Biochemist: How does a small protein grip a surface that mixes positively charged side chains, greasy patches and exposed backbone? That is the problem posed by this site on a TetR family transcriptional regulator from Pseudomonadota.

The target sequence is: MTSTPSTTSQTTSRPPRQRRHKERAREASIERILDAAEQLFAEFGYHGVTLKDVAKKVGVSSTLLHYHFSGKESIYEAVWARKAPISSRNRLAAMRRYAEEVGDDVTVEGALRAWIDTDLNAQIEQEEYWSAFGRIAAQANSSVGWGAEKMTNYFNPVVLALIDLLKKAMPDTDEERIFWGYHFVSGAMTHNMARTGRLDELSHGLCSSGDFEAIRQHMGTFMAAGFKAICEGTEAASSKSG

The starting 71-residue minibinder is: LEEEIKKITEDYEKMMKMIYDDEMEHLKEKAKEPLSEDVKKQVKNALALHADLYILATYDYLDAIDEVLAQ

Backbone model:
């Protein structure tokens, strides 16, 4: 629902076919620009990319990019607006389904897997579509300023839903420990989405930071054990285990 | 009325020329590169983008004319 008249697209008196033609051309041109920009932001970070870099990669002048975008910031906003809601909605839906399935039997590992497995599955099943955006989100979650703002704007409901499930799984744990546990879990996920290649080098190819099947296999169990250890590190969490 | 329509049409013609010149410059630059599947893909993508900009500029022109005629 919108009440902002100055930025709201107006319906013209044109035939419906012509309106659809214009909108498809707009969507297609924007899609090409965002595909190029997404790859550049993933590779070089927000600050490492210029508008001219985007223009060169997509094959137009910077002047013509301004047909759609006022600058680098508006392109970055559009990169997020295109993909973040898909991830956010799918993760919320997955956590709702888990909560309905298990009722009072919520576990830490079950909650963490419900929270992240849809994104891990997307990385496995649609790597070309999701890998660059995953790296952008990892950068944002590791930074201050408006990068961190993007995480807040698109994913706070996802985080709050996870916190609620974790509280149900560990009902005797104080809130401070729940937030610290989440903080470390979030760090593990962020690092995996970054696809740094460091693991590949360290292991001489035995492991790959791009092997999201292996990440899905190991990460949930690791995070659940670590989360429970934080909750049980002193006497405050003595009665719970997931 | 006539002056307003003339100005809108001139702005449209300038935009179309800008898109054309930009497209030709990109093609000239790509013609200097060795032909490869990457170069072919880049050219096809840029041509498709320029085609979409032509379409958008044309509809923007028609919308501007409609606005003037609705006064």
């Amino acid at each position: 629902m919108t009440s902002t008249p100055s930025t709201t697209s107006q319906t013209t008196s044109r035939p419906p076919r012509q309106r659809r033609h214009k909108e498809r051309a707009r969507e297609a041109s924007i899609e090409r620009i965002l595909d190029a920009a997404e790859q550049l932001f993933a590779e070089f970070g927000y600050h490492g990319v210029t508008l001219k870099d985007v223009a060169k990669k997509v094959g137009v002048s910077s002047t013509l990019l301004h047909y759609h975008f006022s600058g680098k910031e508006s392109i970055y906003e559009a990169v997020w607006a295109r993909k973040a809601p898909i991830s956010s909605r799918n993760r919320l839906a997955a956590m709702r389904r888990y909560a309905e399935e298990v009722g009072d039997d919520v576990t830490v590992e079950g909650a963490l897997r419900a929270w992240i497995d849809t994104d891990l599955n997307a990385q496995i099943e649609q790597e070309e579509y999701w890998s660059a955006f995953g790296r952008i989100a990892a950068q944002a979650n590791s930074s201050v300023g408006w990068g961190a703002e993007k995480m807040t704007n698109y994913f706070n409901p996802v985080v709050l839903a996870l916190i609620d499930l974790l509280k149900k799984a560990m009902p005797d744990t104080d809130e401070e420990r729940i937030f610290w546990g989440y903080h470390f879990v979030s760090g593990a996920m962020t690092h995996n989405m970054a696809r740094t290649g460091r693991l590949d080098e360290l292991s001489h190819g035995l492991c790959s930071s791009g092997d999201f099947e292996a990440i899905r296999q190991h990460m949930g169990t690791f995070m659940a054990a670590g989360f429970k250890a934080i909750c049980e590190g002193t006497e405050a969490a003595s009665s719970k285990s997931g | 009325l006539e002056e307003e329509i003339k100005k809108i049409t001139e702005d449209y013609e300038k935009m179309m020329k800008m898109i054309y010149d930009d497209e030709m410059e990109h093609l000239k630059e790509k013609a200097k590169e060795p032909l490869s599947e990457d170069v072919k893909k880049q050219v096809k993508n840029a041509l498709a983008l320029h085609a979409d900009l032509y379409i958008l500029a044309t509809y923007d022109y028609l919308d501007a004319i409609d606005e003037v005629l609705a006064q």

Structural biologist: It has to cover nonpolar surface while finding partners for the polar groups it buries. Every structure and effect on binding here comes from computation rather than experiment. Each candidate carries replacements in the parent, meaning the best binder so far.

Biochemist: Binder His50, in helix 2, rests against target Val60. Does His50→Phe make the binder less sticky?

Structural biologist: Yes, far less, by prediction, so the parent stays. No reliable bound arrangement emerges. Phenylalanine is larger and lacks histidine's polar nitrogens, and either difference could matter.

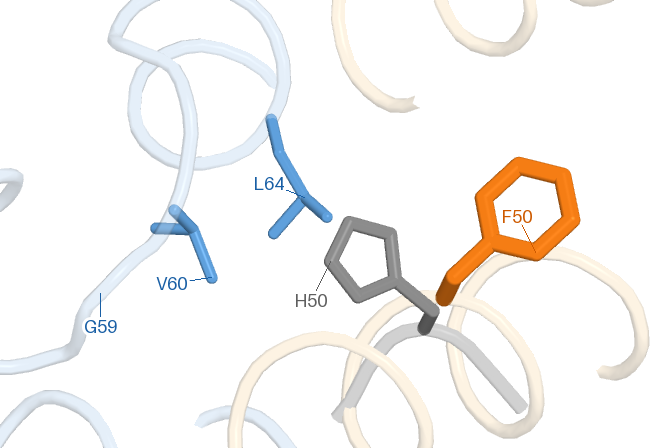
His50→Phe, with the old side chain gray, the new one orange, and target Gly59, Val60 and Leu64 blue. Only one of the repeated predictions is pictured each time, with dashes for its possible hydrogen bonds; the text counts only contacts that most of the models share.

Biochemist: Binder Asp60 pairs with target Lys22 and hydrogen-bonds to target Tyr67, while binder Asp66 pairs with target Arg14. With Asp60→Ile and Asp66→Glu, does it hold on more tightly?

Structural biologist: Seemingly not; its predicted grip loosens greatly, and both are dropped. The binder cannot be placed with confidence. I suspect isoleucine, which removes a charge that glutamate preserves, but neither replacement is isolated.

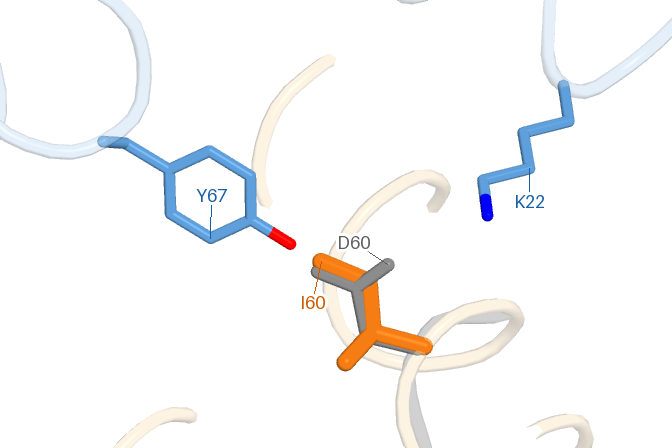
Asp60→Ile, laid onto the parent's pose, beside target Lys22 and Tyr67.

Biochemist: Binder His26 touches target Gly59, and binder His50 touches target Val60. His26→Tyr with His50→Arg would impair recognition. True?

Structural biologist: Not true; predicted recognition stays about steady, and the parent remains. Both new residues keep those contacts, and arginine hydrogen-bonds to the backbone of target Gly59. Lost packing by binder Ile19 and Asp22 may offset that gain.

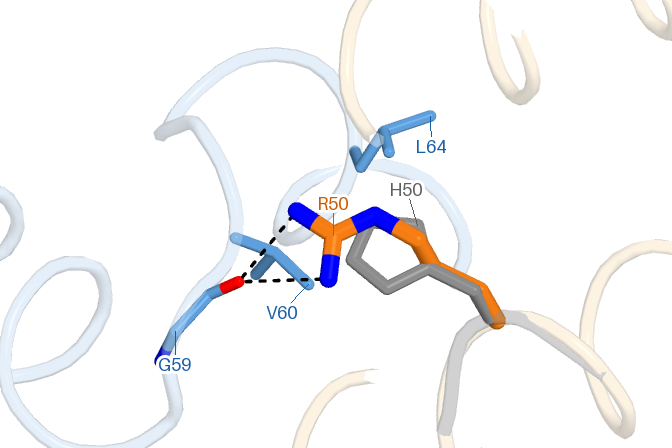
His50→Arg beside target Gly59, Val60 and Leu64.

Biochemist: Binder Asp52, in helix 2, touches only target Ala25. Which way does affinity move with Asp52→Glu?

Structural biologist: Upward, in the prediction, making this the parent. Glutamate lies against target Ala25, Ala28, Ser29 and Arg32, with a hydrogen bond to that serine's backbone and a salt bridge to the arginine. Binder Leu49 also gains contact with that arginine. One extra methylene apparently brings the charge within reach of a partner.

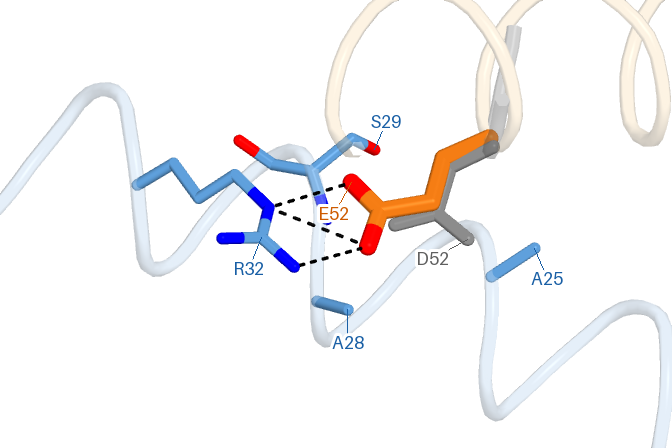
Asp52→Glu beside target Ala25, Ala28, Ser29 and Arg32.

Biochemist: Binder Ile55 sits against target His21 and Ala25, and binder Leu62 meets target Arg14 through packing and a backbone hydrogen bond. Is Ile55→Leu with Leu62→Tyr favourable?

Structural biologist: No, it is predicted to be strongly unfavourable, and neither is kept. Leucine finds no lasting contact, tyrosine only grazes target Arg14, and binder Tyr59 loses its hydrogen bond to target His21. Together they seem to unseat this stretch of helix 2.

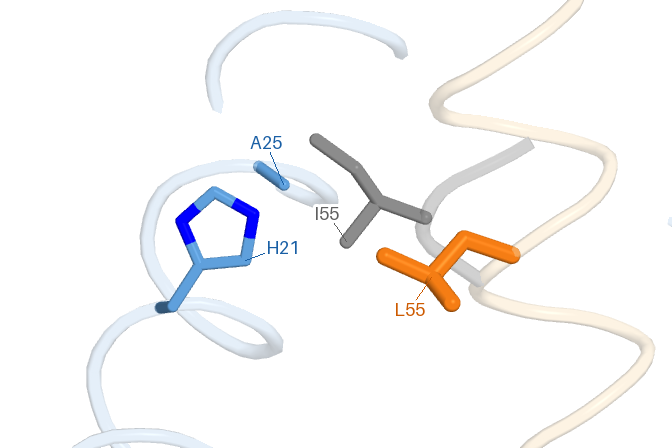
Ile55→Leu beside target His21 and Ala25.

Biochemist: Return to binder His50, against target Val60. Does His50→Gln outperform the parent?

Structural biologist: No, it underperforms badly in the model and is discarded. Glutamine touches target Val60 and Leu64 and bonds to the backbone of target Ser61. However, the binder shifts, and its Asp22 trades its own bond to that backbone for bonds to target Thr63. The rearrangement probably costs more than the new contacts return.

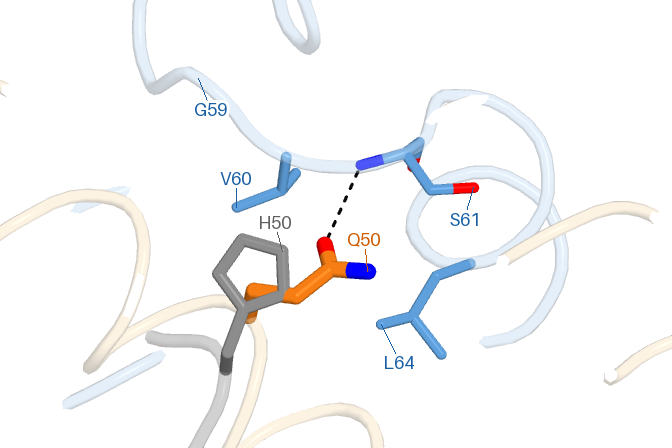
His50→Gln beside target Gly59, Val60, Ser61 and Leu64.

Biochemist: Binder Glu52 bridges to target Arg32. Binder Tyr59 lies against target Arg14, Gln18, His21 and Lys22, hydrogen-bonding to the histidine. Do Glu52→Asp and Tyr59→Phe make the binder less sticky?

Structural biologist: Yes, less sticky as computed, so the parent stands. Aspartate reaches only target Ala25, while phenylalanine keeps most of the ring's packing but loses the hydrogen bond. Undoing the earlier gain may explain the decline, leaving the hydroxyl's value uncertain.

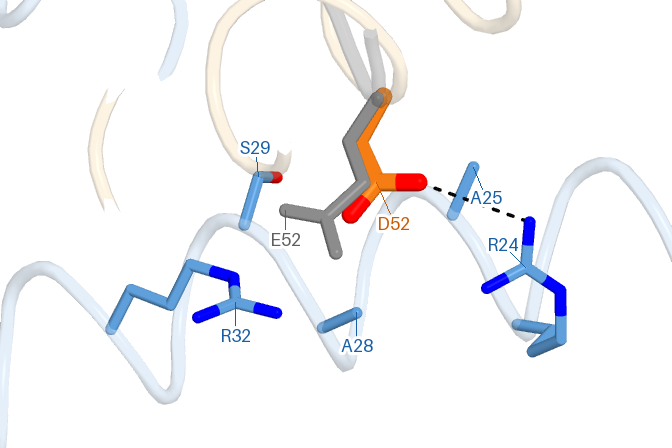
Glu52→Asp beside target Ala25, Ala28, Ser29 and Arg32.

Biochemist: In helix 1, binder Met15 touches target Tyr67, and binder His26 touches target Gly59. Do Met15→Phe and His26→Tyr tighten the hold?

Structural biologist: Seemingly yes; predicted binding improves, and both enter the parent. Phenylalanine covers target Leu64 as well as Tyr67, and tyrosine keeps the glycine contact, although binder Leu56 and Ala57 lose backbone hydrogen bonds to target Tyr67. Broader nonpolar packing may be the reason, but the credit belongs to the pair.

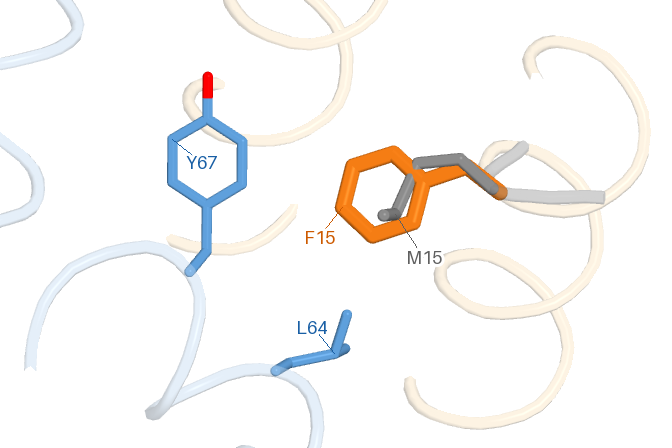
Met15→Phe beside target Leu64 and Tyr67.

Biochemist: Binder Leu56 nestles among target Lys22, Ala25, Arg26 and Tyr67. Leu56→Val would impair recognition. True?

Structural biologist: True, modelled recognition suffers, so leucine stays. Valine no longer reaches target Lys22, and binder Tyr59 loses touch with target Arg14. The shorter side chain probably fills this space less well, and valine also suits helices less.

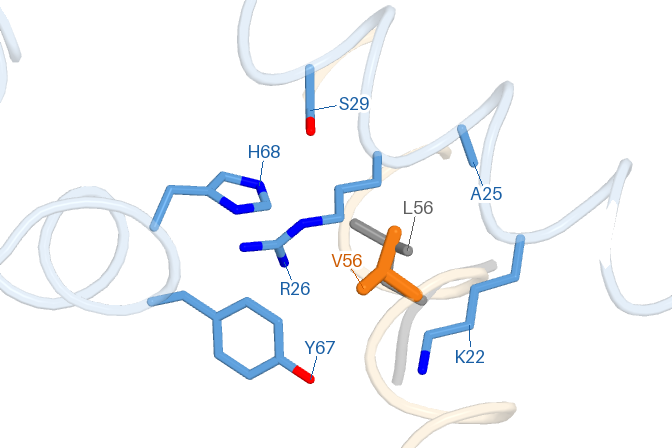
Leu56→Val among target Lys22, Ala25, Arg26 and Tyr67.

Biochemist: Target Arg32 has a hydrogen bond with binder Asn45 and a salt bridge with binder Glu52. Where does affinity go with Asn45→Gly and Glu52→Arg?

Structural biologist: Steeply downward, by prediction, and neither is retained. Glycine makes a backbone hydrogen bond to target Arg32, but the new arginine touches only target Ala25 and Ala28. The salt bridge is gone, and like charges may repel; glycine could also weaken the helix.

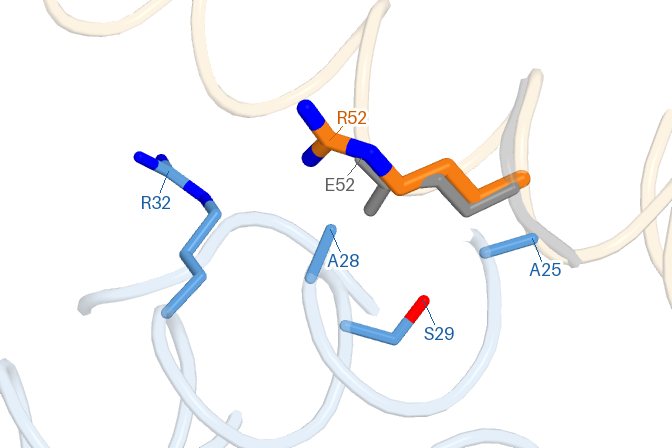
Glu52→Arg beside target Ala25, Ala28, Ser29 and Arg32.

Biochemist: Is Ile55→Leu favourable alone, where the binder's isoleucine meets target His21 and Ala25?

Structural biologist: It is predicted to be about neutral, so the parent is unchanged. Leucine keeps only the alanine contact, which apparently suffices. That points to Leu62→Tyr, or the combination, for the earlier loss, although the parent differs.

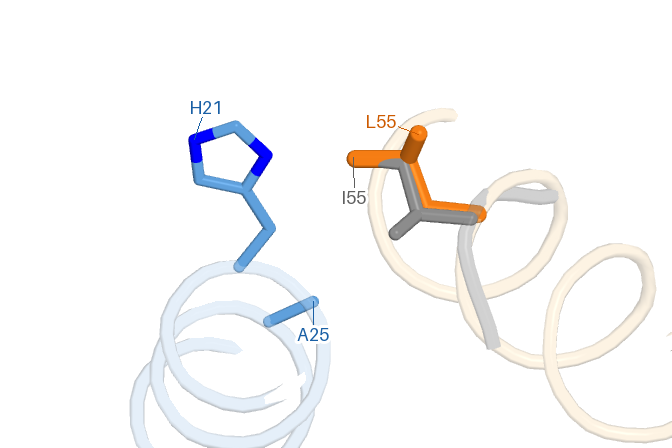
Ile55→Leu near target His21 and Ala25.

Biochemist: Binder His50 leans on target Val60, and binder Asp66 pairs with target Arg14. Does a candidate with His50→Ser and Asp66→Phe outperform the parent?

Structural biologist: No, its computed binding falls far short, and it is set aside. There is no trustworthy complex to inspect. Serine may leave a gap and phenylalanine cannot form a salt bridge, but their effects cannot be separated.

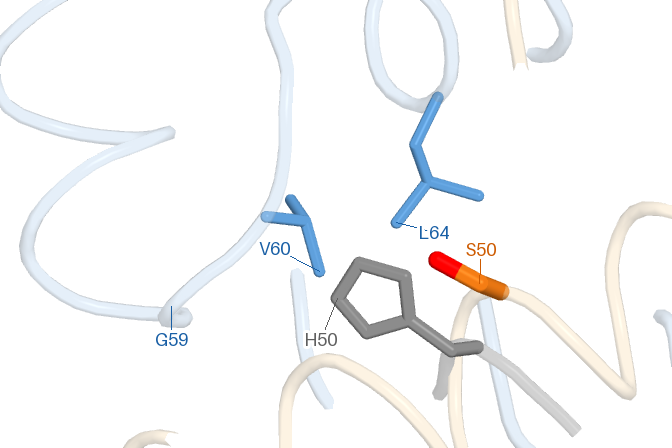
His50→Ser beside target Gly59, Val60 and Leu64.

Biochemist: In the current parent, His50 still contacts target Val60. Does His50→Phe reduce stickiness in this setting?

Structural biologist: Yes, the predicted loss is again large, so histidine stays. Phenylalanine makes no persistent contact with the target. Since polar glutamine also fares poorly, this position probably depends on a particular combination of shape and polarity.

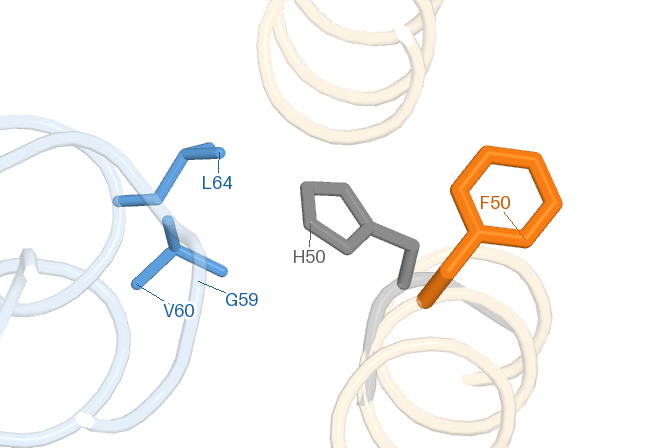
His50→Phe near target Gly59, Val60 and Leu64.

Biochemist: Leu1, at the binder's tip, has no stable target contact, while binder Leu53 in helix 2 meets target Leu64 and Tyr67. Do Leu1→Asn and Leu53→Phe give a tighter hold?

Structural biologist: Seemingly yes; the modelled grip tightens, and this becomes the parent. Phenylalanine keeps both contacts and adds target His68, though binder Met18 leaves target Leu64. Asparagine still makes no regular contact, so the larger ring is a plausible explanation, but no candidate isolates it.

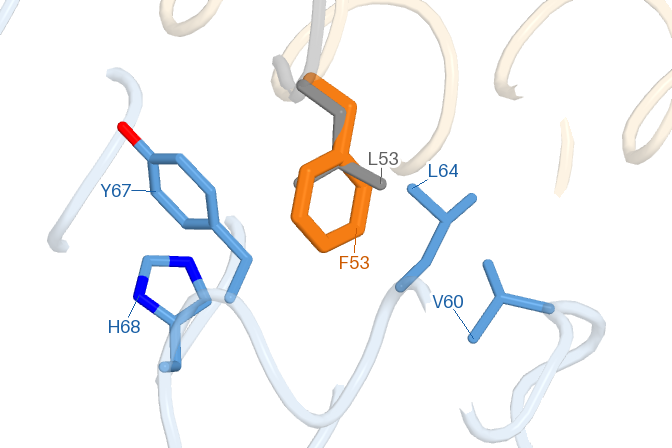
Leu53→Phe beside target Val60, Leu64, Tyr67 and His68.

Biochemist: Binder Ala46 just brushes target Val58 and Gly59, and binder Leu56 now contacts target Ala25, Arg26 and Tyr67. Ala46→Leu with Leu56→Tyr would impair recognition. True?

Structural biologist: True, severely so in the prediction, and both are rejected. Leucine settles against target Gly59, while tyrosine adds target Lys22, Ser29 and His68, hydrogen-bonding to the histidine. Yet binder Asn45 and Tyr59 lose their hydrogen bonds to target Arg32 and His21. The added bulk may disturb neighbouring interactions.

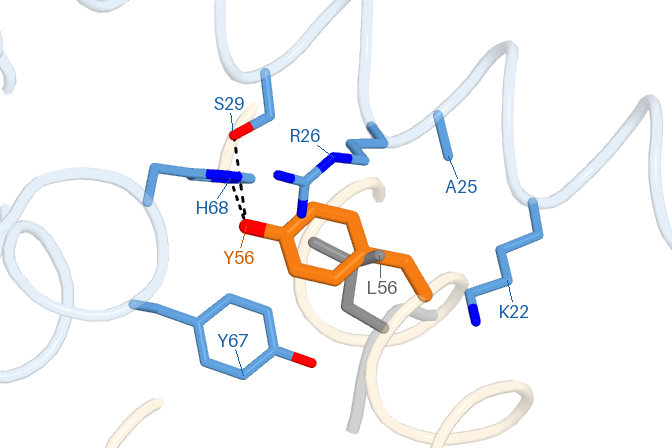
Leu56→Tyr among target Lys22, Ala25, Arg26, Ser29, Tyr67 and His68.

Biochemist: Which design comes out best overall?

Structural biologist: The one carrying Leu1→Asn, Met15→Phe, His26→Tyr, Asp52→Glu and Leu53→Phe. It is predicted to bind far better than the start, with a confidently modelled interface.

Its sequence is: NEEEIKKITEDYEKFMKMIYDDEMEYLKEKAKEPLSEDVKKQVKNALALHAEFYILATYDYLDAIDEVLAQ

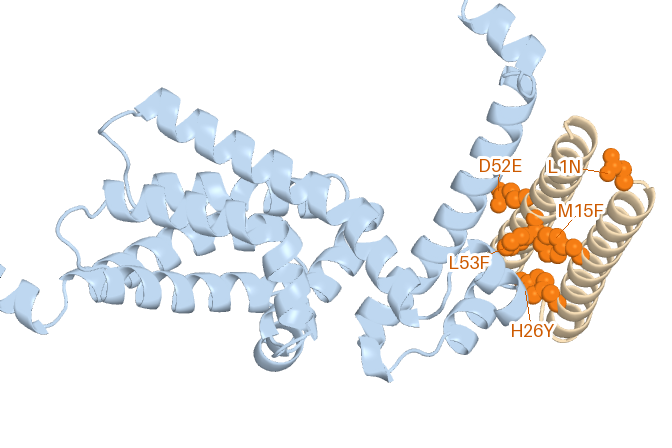
The final complex, with the target pale blue, the binder pale orange, and side chains that differ from the start as orange spheres.

Biochemist: What does this target want from a binder?

Structural biologist: The predictions favour acidic side chains facing its basic ones. Binder Glu52 is long enough to reach target Arg32, and binder Asp60, Asp63 and Asp66 engage target Lys22 and Arg14. They also favour designs with aromatic rings at binder positions 15 and 53 over target Leu64 and Tyr67, although each ring arrives with a second replacement.

Around these, the favoured binder keeps His50 against target Val60, a medium-sized Leu56, and hydrogen bonds from its Asp22, Asn45 and Tyr59 to target Ser61, Arg32 and His21, respectively. Binder position 55 accepts leucine or isoleucine.

The predictions discourage shortening binder Leu56, removing the binder's salt bridges, and replacing its His50, where the only tolerated alternative tried is arginine alongside His26→Tyr. They also count against new contacts that come with a shifted pose or the loss of hydrogen bonds at both flanks of the site.